Student: What is the target, and where does the binder sit?

Tutor: It is a GNAT family N-acetyltransferase from Pseudomonadaceae. The site is mostly helical, with a nonpolar patch beside exposed arginines and tryptophans.

Student: Here is the target sequence: MIDQSEADTHGPLHSCSLPQMSRVGLRRAACSDLLKLFEIHRAVFLPHIARIWGWDERWQRANFLEEMATASTWVPQVDNELTGYLQVQDQAERIYLRNIALLPVLQGRGVGTRLLVQLQAKATARDMPIELSVFRTNVAARRFYERLGFITSQGGKTHIDMTWHSPDREQRRA

And the starting minibinder: MLIRELLKGVSYDDLSDEEFDKAIDKIAKWVFYAFIPEEELTEEDKEEMEESFEFLRDVRNNSPMGKRYKKLR

The two are predicted to dock like this:
Amino acid sequence: MIDQSEADTHGPLHSCSLPQMSRVGLRRAACSDLLKLFEIHRAVFLPHIARIWGWDERWQRANFLEEMATASTWVPQVDNELTGYLQVQDQAERIYLRNIALLPVLQGRGVGTRLLVQLQAKATARDMPIELSVFRTNVAARRFYERLGFITSQGGKTHIDMTWHSPDREQRRA
Amino acid sequence: MLIRELLKGVSYDDLSDEEFDKAIDKIAKWVFYAFIPEEELTEEDKEEMEESFEFLRDVRNNSPMGKRYKKLR
């Protein structure tokens, strides 16, 4: 007897993501999240921004709102606590990953990897690349993206640019 | 109203913390509630939205920190 019923929601091929590769639930950021989201932003990015440009608290708060106005901000639902966010811009020819910020409490749990794999699945379904910029000084983030198949491209003085193409897209181009 | 005062040359650095927080709270309203049917917006609402986004662009681009950011790119 064929055991095909497992394919409905836990199928070996399509929903057959390994258990540790399961999706992280995402919800849209709400206005009530703003203070906590900015606290996460400060915690993750202040060490880098301060070295590059200096930290201006009020400018950073205003700029954070501008980023939220121009990108979709998503909150990973882990342990019913607000511990990170993901900002994505869907553009005509690409998906742009504007920011991903995760507090250290999420370290060692694969949350960042699962979020990026989910975004890669979305990009594959839309036949689009994912593009991003990362601080040159942020070696850990750069290595993280490299492990997930992002390739370095040309950047600027403070950032490098990276691009991911789905395997199907690369095969069709070749 | 408060946003108009900021746009008339009062620096965001000259605001008290409470005044700045009020301005941010008003601007956040429009950022998070962008899906409001246009026919439900008063003319005053439309002005406040425009002032809010203009303020954000101005701080980003024309403040001392915004200008420094552009120089270092």
């Amino acid at each position: 007897m064929i055991d095909q019923s497992e394919a409905d929601t836990h199928g070996p091929l399509h929903s057959c993501s390994l258990p540790q590769m399961s999706r992280v639930g995402l919800r849209r950021a709400a206005c009530s999240d703003l203070l906590k989201l900015f606290e996460i932003h400060r915690a993750v990015f202040l060490p880098h921004i301060a070295r590059i440009w200096g930290w201006d608290e009020r400018w950073q708060r205003a700029n954070f709102l501008e980023e939220m106005a121009t990108a979709s901000t998503w909150v990973p639902q882990v342990d019913n606590e607000l511990t990170g966010y993901l900002q994505v811009q869907d553009q005509a020819e690409r998906i742009y990953l504007r920011n991903i910020a995760l507090l250290p409490v999420l370290q060692g749990r694969g949350v960042g990897t699962r979020l990026l794999v989910q975004l890669q699945a979305k990009a594959t379904a839309r036949d689009m690349p994912i593009e991003l910029s990362v601080f040159r000084t942020n070696v850990a983030a750069r290595r993280f993206y490299e492990r997930l198949g992002f390739i370095t491209s040309q950047g600027g003085k403070t950032h490098i640019d990276m691009t991911w193409h789905s395997p199907d897209r690369e095969q069709r181009r070749a | 109203m408060l946003i108009r005062e900021l746009l008339k040359g009062v620096s965001y650095d000259d605001l008290s913390d409470e005044e700045f927080d009020k301005a941010i709270d008003k601007i956040a309203k429009w950022v998070f509630y962008a899906f409001i049917p246009e026919e439900e917006l008063t003319e005053e609402d439309k002005e406040e939205m425009e002032e809010s986004f203009e303020f954000l662009r101005d701080v980003r681009n024309n403040s001392p920190m915004g200008k420094r950011y552009k120089k270092l790119r």

Tutor: All structures and binding effects we discuss come from computation, not from experiments. Each round edits the binder and is compared with the template, the best design so far.

Student: Round 1 is I24M, in the binder's second helix, where isoleucine rests against target L65. What happens?

Tutor: It is predicted to bind better and becomes the template. Methionine keeps target L65 and adds R61, probably because its longer, flexible chain reaches further. Binder V31 also gains target L65, and binder F35 gains M68 and A69.

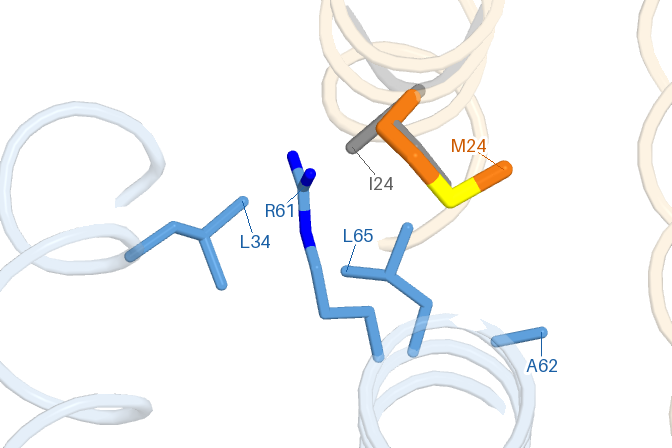
I24M near target L34, R61, A62 and L65, with the old side chain gray, the new one orange and target residues blue. Here and below, any dashes link polar atoms that lie close in one sampled model; some don't hold up in repeat predictions, and the text doesn't count them.

Student: Round 2 is R57E, in the third helix. The arginine only grazes target E66.

Tutor: That ranks lower and is dropped. Glutamate also grazes E66, while binder F35 loses target M68, A69 and A71. Repulsion between the acids might contribute, but so faint a contact is weak evidence.

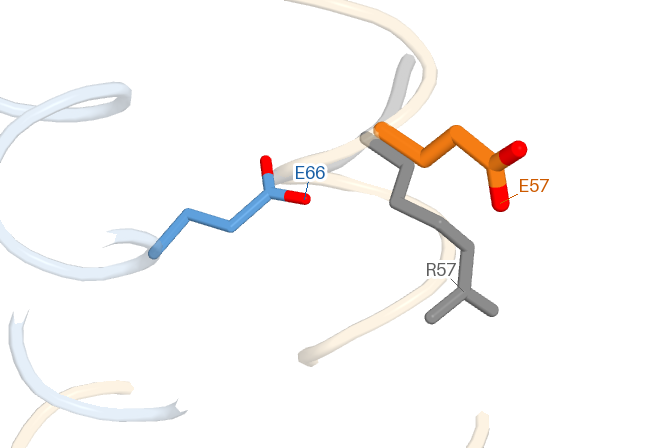
R57E beside target E66.

Student: Round 3 tries R57K at that same spot by target E66.

Tutor: It ranks about level, so the template stays. Lysine makes no lasting contact, and binder F35 loses target M68. The arginine's touch seems dispensable.

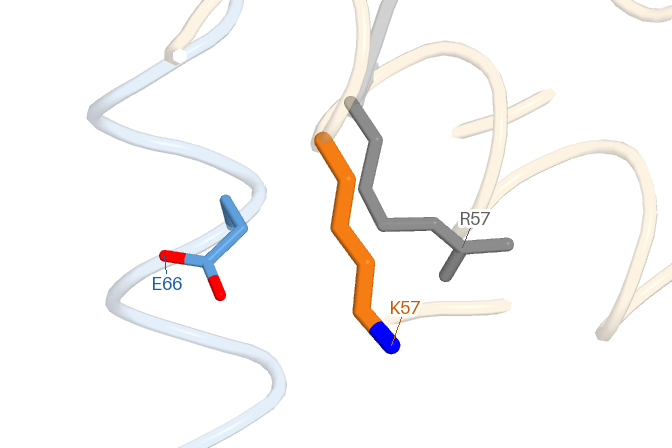
R57K with target E66.

Student: Round 4 combines L15F, L56Y, R60K and M65R. L15 hydrogen-bonds to target R58 through the backbone, and L56 lies against target A62, L65 and E66. R60 bonds with target W59, N63 and E66, while M65 covers target D56 and W59.

Tutor: The set scores far below the template. Binder Y56 hydrogen-bonds to target A62 and E66, and binder R65 pairs with D56, but the pose shifts. Binder positions 12, 15, 16 and 17 lose their bonds to target R58, which may outweigh those gains.

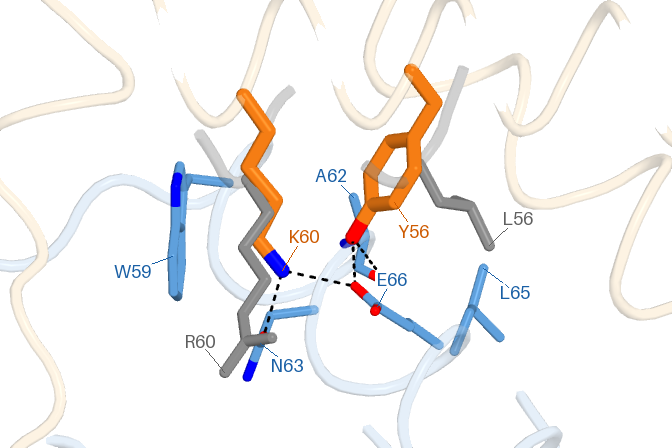
R60K and L56Y among target W59, A62, N63, L65 and E66.

Student: Round 5 has L15Q, F20Y, R60L and L72F. L15 holds target R58, F20 meets R58 and R61, R60 forms a salt bridge with E66, and L72 touches W53.

Tutor: This is predicted to bind much worse. Binder Y20 misses target R61, and binder F35 loses M68, A69 and A71. Binder L60 gives up the salt bridge but lies along target W59, A62, N63 and E66. No single edit can be blamed.

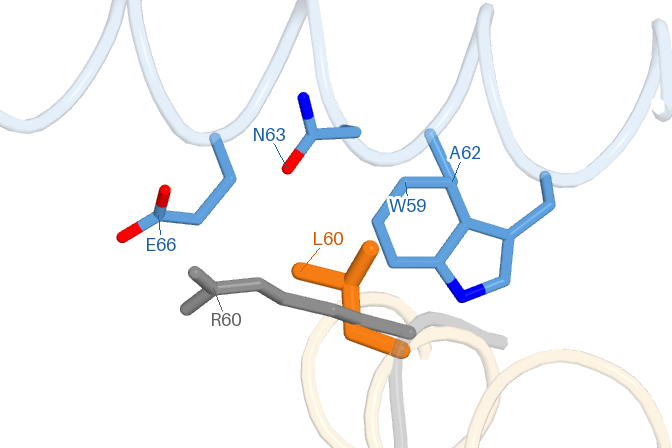
R60L against target W59, A62, N63 and E66.

Student: Round 6 is L15D, S16D, F32R and R68D. L15 and S16 make backbone bonds to target R58, and R68 bonds to target W53's backbone. F32 nestles among target A29, A30, C31, L34 and M68.

Tutor: Together they are predicted to be severely damaging, with no reliable placement of the binder. Putting a charge into F32's nonpolar surroundings is a plausible cause, though not isolated.

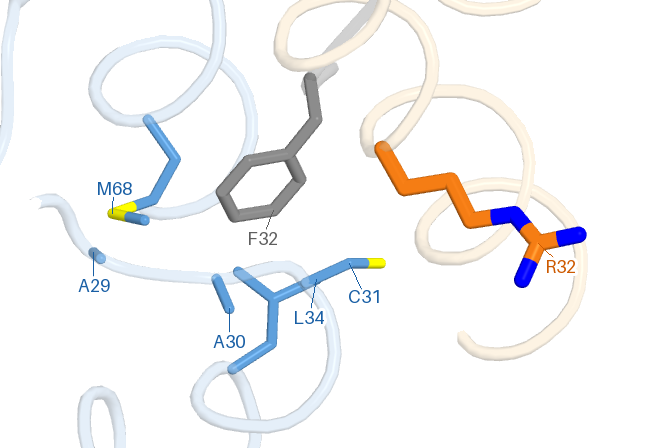
F32R with target A29, A30, C31, L34 and M68.

Student: What about D13N in round 7? This loop aspartate just brushes target R58.

Tutor: It is predicted to be tolerated, with no gain, and is not kept. Asparagine has no persistent contact, so this charge probably matters little.

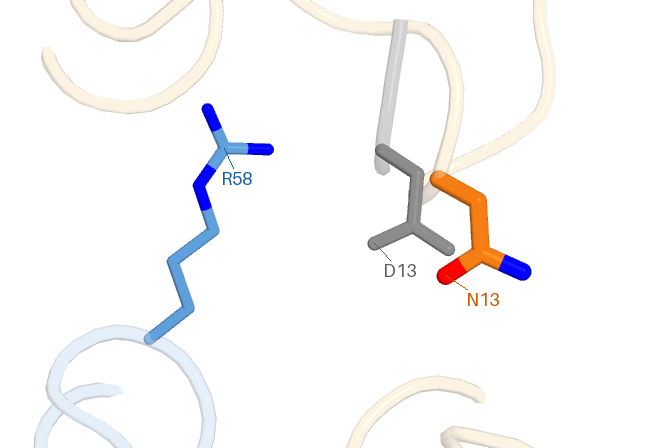
D13N with target R58.

Student: Round 8 brings Y12F, I27Y, R60Q and L72S. Y12 leans on target R58, I27 on L65 and L72 on W53, while R60 pairs with E66.

Tutor: It ranks far lower. Binder F12 keeps only its backbone bond, Y27 leaves target L65, and S72 hardly reaches target W53. Binder Q60 hydrogen-bonds to target N63 but has no salt bridge, and binder F35 loses its contacts again. Thinner nonpolar packing may explain the fall.

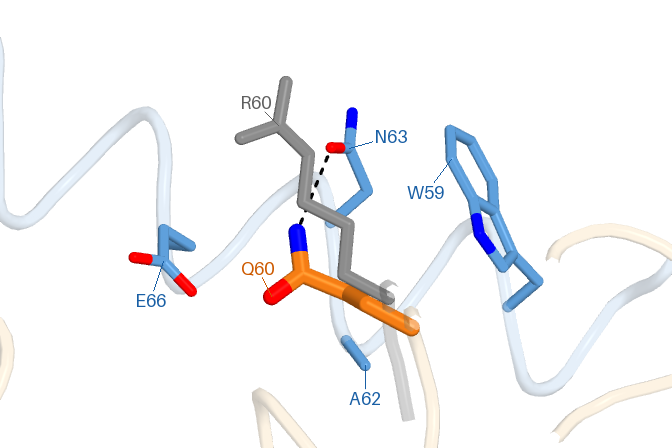
R60Q near target W59, A62, N63 and E66.

Student: Round 9 is R68L, in the fourth helix, replacing the arginine that bonds to target W53's backbone.

Tutor: It scores about the same, leaving the template unchanged. Leucine only skims W53, and binder F35 loses target M68. That hydrogen bond appears optional.

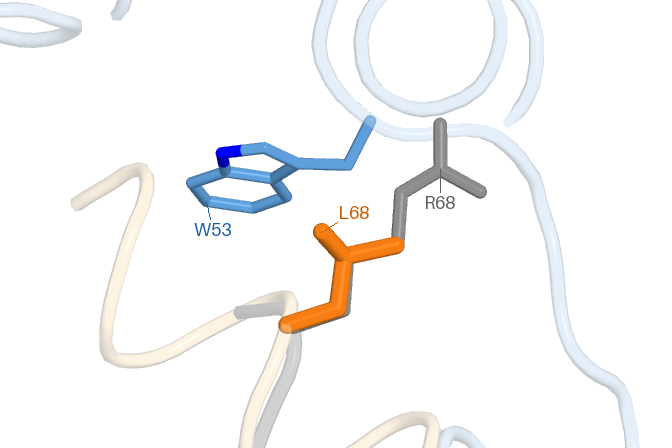
R68L beside target W53.

Student: Round 10 joins A28G, K29Q, D45E and R60L. A28 lightly touches target C31, L34 and L65, K29 brushes C31, and D45 has no regular partner. R60 bonds with target W59, N63 and E66.

Tutor: The combination is expected to help, and it becomes the template. Binder L60 keeps the backbone bond to target W59 and lies against W59, A62, N63 and E66, while the other edited positions engage little or not at all. Binder D25 gains a salt bridge to target R61, although binder F20 loses R61 and Y12 loses its bond to R58.

Leucine may suit this surface by covering the tryptophan, the alanine and the neighboring side-chain carbons. But R60L was also in round 5, so the credit belongs to the set.

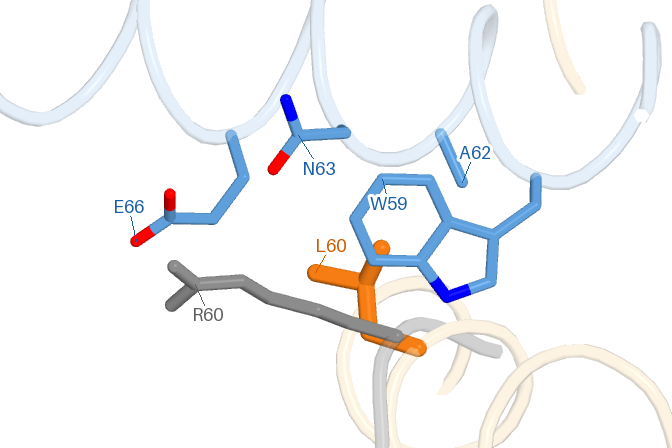
R60L among target W59, A62, N63 and E66.

Student: Round 11 is F20D, F35T, L60V and R73Y. F20 rests on target R58, F35 on A69 and A71, and L60 spans W59, A62, N63 and E66. R73 is free.

Tutor: That is expected to hurt greatly, and no dependable pose emerges. Three contacting side chains shrink together, which likely leaves too little nonpolar surface.

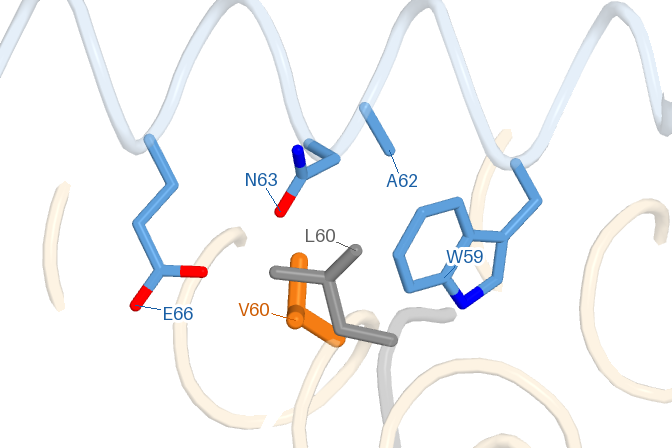
L60V with target W59, A62, N63 and E66.

Student: Round 12 tries D25W, I27R, F32Y and M65F. D25 pairs with target R61, I27 touches L65, F32 fills the patch around L34, and M65 covers D56 and W59.

Tutor: It scores far below the template, with the binding position unresolved. Removing a salt bridge while adding polar groups at nonpolar contacts could be responsible.

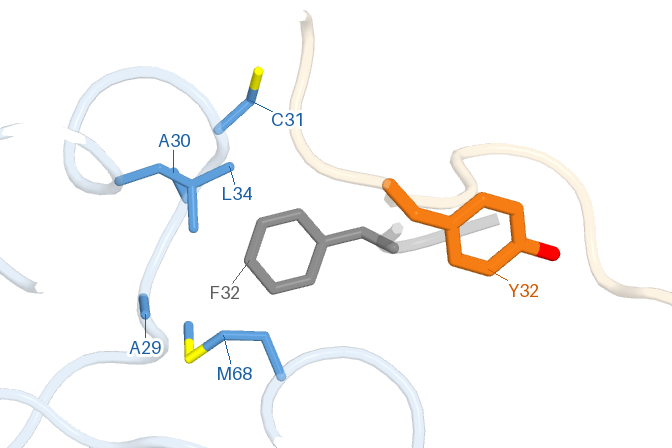
F32Y laid onto the template's pose, with target A29, A30, C31, L34 and M68.

Student: Round 13 has L15Q, D21H, V31E and R73H. L15 bonds to target R58, D21 pairs with R61, and V31 sits against L65, M68 and A69. R73 has no partner.

Tutor: The variant is predicted to bind far worse and has no trustworthy pose. Burying glutamate among nonpolar residues is a likely cost, as is losing the acid facing target R61.

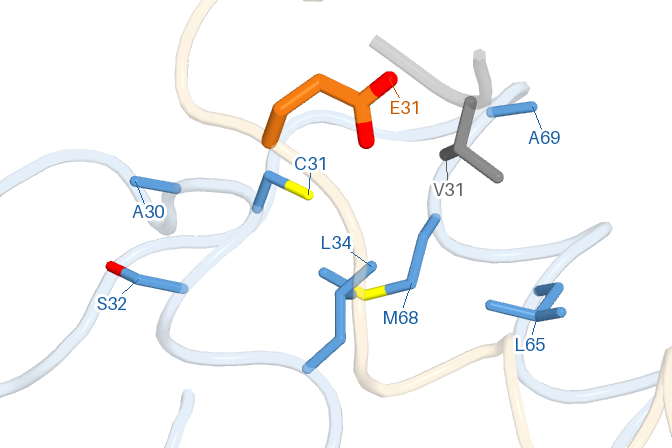
V31E placed on the template's pose, near target L34, L65, M68 and A69.

Student: Round 14 returns to R68L. In this template, the arginine makes no lasting contact.

Tutor: Again it is predicted to be tolerated and is not adopted. Leucine finds no partner either. Binder Y12 regains its backbone bond to target R58, without evident benefit.

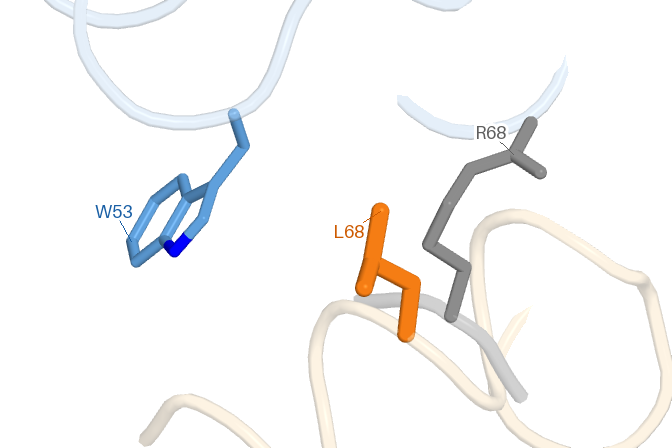
R68L with target W53.

Student: Round 15 is Y12Q, F20M, F35W and L72Q. Y12 and F20 lie against target R58, F35 against A69 and A71, and L72 against W53.

Tutor: This ranks much lower, and the binder's placement is uncertain. Both rings leave target R58, tryptophan may crowd the alanines, and glutamine offers W53 less nonpolar surface. Any of these could contribute.

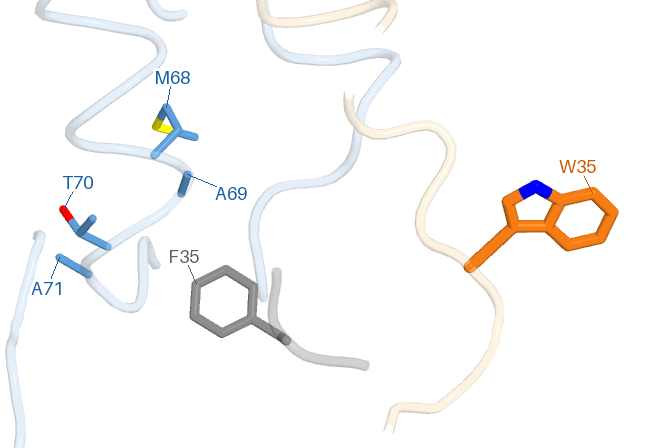
F35W laid onto the template's pose, by target M68, A69, T70 and A71.

Student: Round 16 combines Q29L, V59I, Y69F and R73K. Q29 brushes target C31, V59 touches A62, and R73 is free. Y69 rests on target W53 and W59 and hydrogen-bonds to G54's backbone.

Tutor: It ranks about even, so the template stands. Binder F69 keeps both tryptophans without the hydrogen bond, and I59 adds target W59. Binder F20 regains target R61, while binder D25 loses that partner and L56 loses E66. The ring at position 69 may matter more than its hydroxyl, though gains could be masking losses.

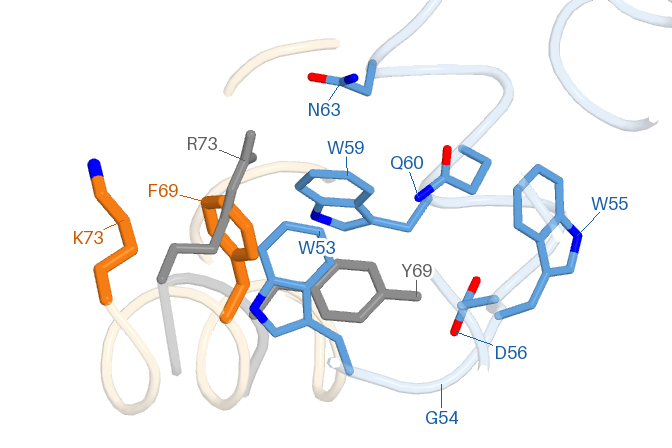
Y69F and R73K, with target residues including W53, G54 and W59.

Student: Round 17 is D21N, A34I, V59T and M65S. D21 pairs with target R61, A34 touches A69, V59 meets A62, and M65 covers D56 and W59.

Tutor: They are predicted to be highly damaging, leaving no convincing pose. A charge disappears, two nonpolar contacts turn polar, and isoleucine may be too bulky against target A69. Their shares cannot be separated.

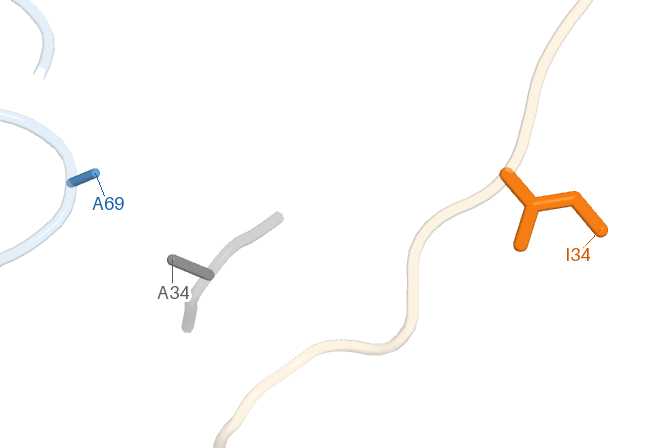
A34I placed on the template's pose, beside target A69.

Student: Round 18 revisits R57E. Here the arginine has no stable contact with the target.

Tutor: It scores about level and is not kept. Glutamate stays clear of the target too. The penalty in round 2 therefore seems to depend on the surrounding design, perhaps on proximity to target E66.

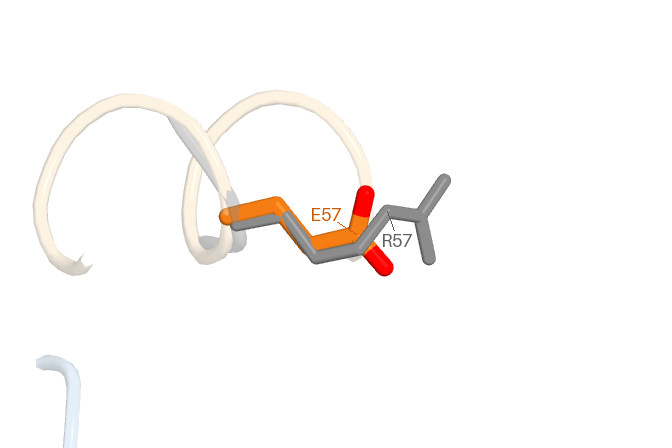
R57E, with no target residue close enough to draw.

Student: Which design is best overall?

Tutor: The round 10 template, carrying I24M, A28G, K29Q, D45E and R60L. It is predicted to bind better than the start, with a confidently modelled interface.

Its sequence is: MLIRELLKGVSYDDLSDEEFDKAMDKIGQWVFYAFIPEEELTEEEKEEMEESFEFLRDVLNNSPMGKRYKKLR

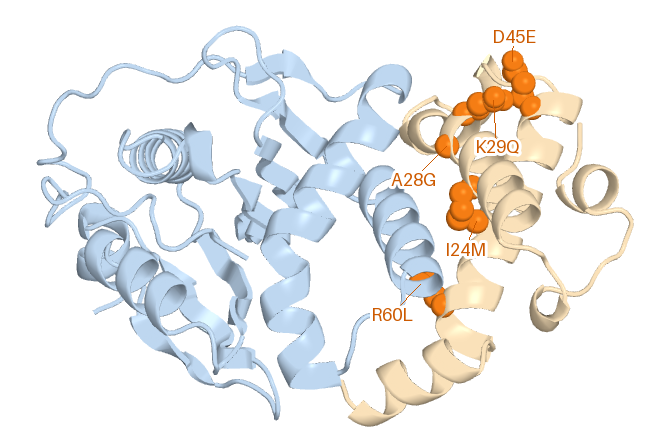
The final complex, with the target pale blue, the binder pale orange and side chains that differ from the start as orange spheres.

Student: So what does this target want from a binder?

Tutor: The predictions favor nonpolar coverage of the target's patch around L34, L65, M68 and A69. The binder supplies it with I27, V31, a small A34, and phenylalanines at 32 and 35. Methionine at 24, reaching target R61 and L65, is the only gain traced to one edit.

Further along, they favor nonpolar binder residues at 56, 59 and 60 around target A62, with leucine at 60 supported only alongside its companion edits. Binder M65, an aromatic ring at 69 and L72 cover the target's tryptophans, W53 and W59.

Target R58 is held by binder D17, the rings of Y12 and F20, and backbone bonds at 15 and 16. Target R61 pairs with binder D21 and, less consistently, D25. Binder positions 13 and 68 look permissive, as does 57, except for glutamate when close to target E66.

The predictions argue against putting charges into the nonpolar patch, shrinking several contacting side chains together, or giving up the hold on R58 for new bonds elsewhere. Those warnings come from combined edits, so they are firmer about regions than about any one residue.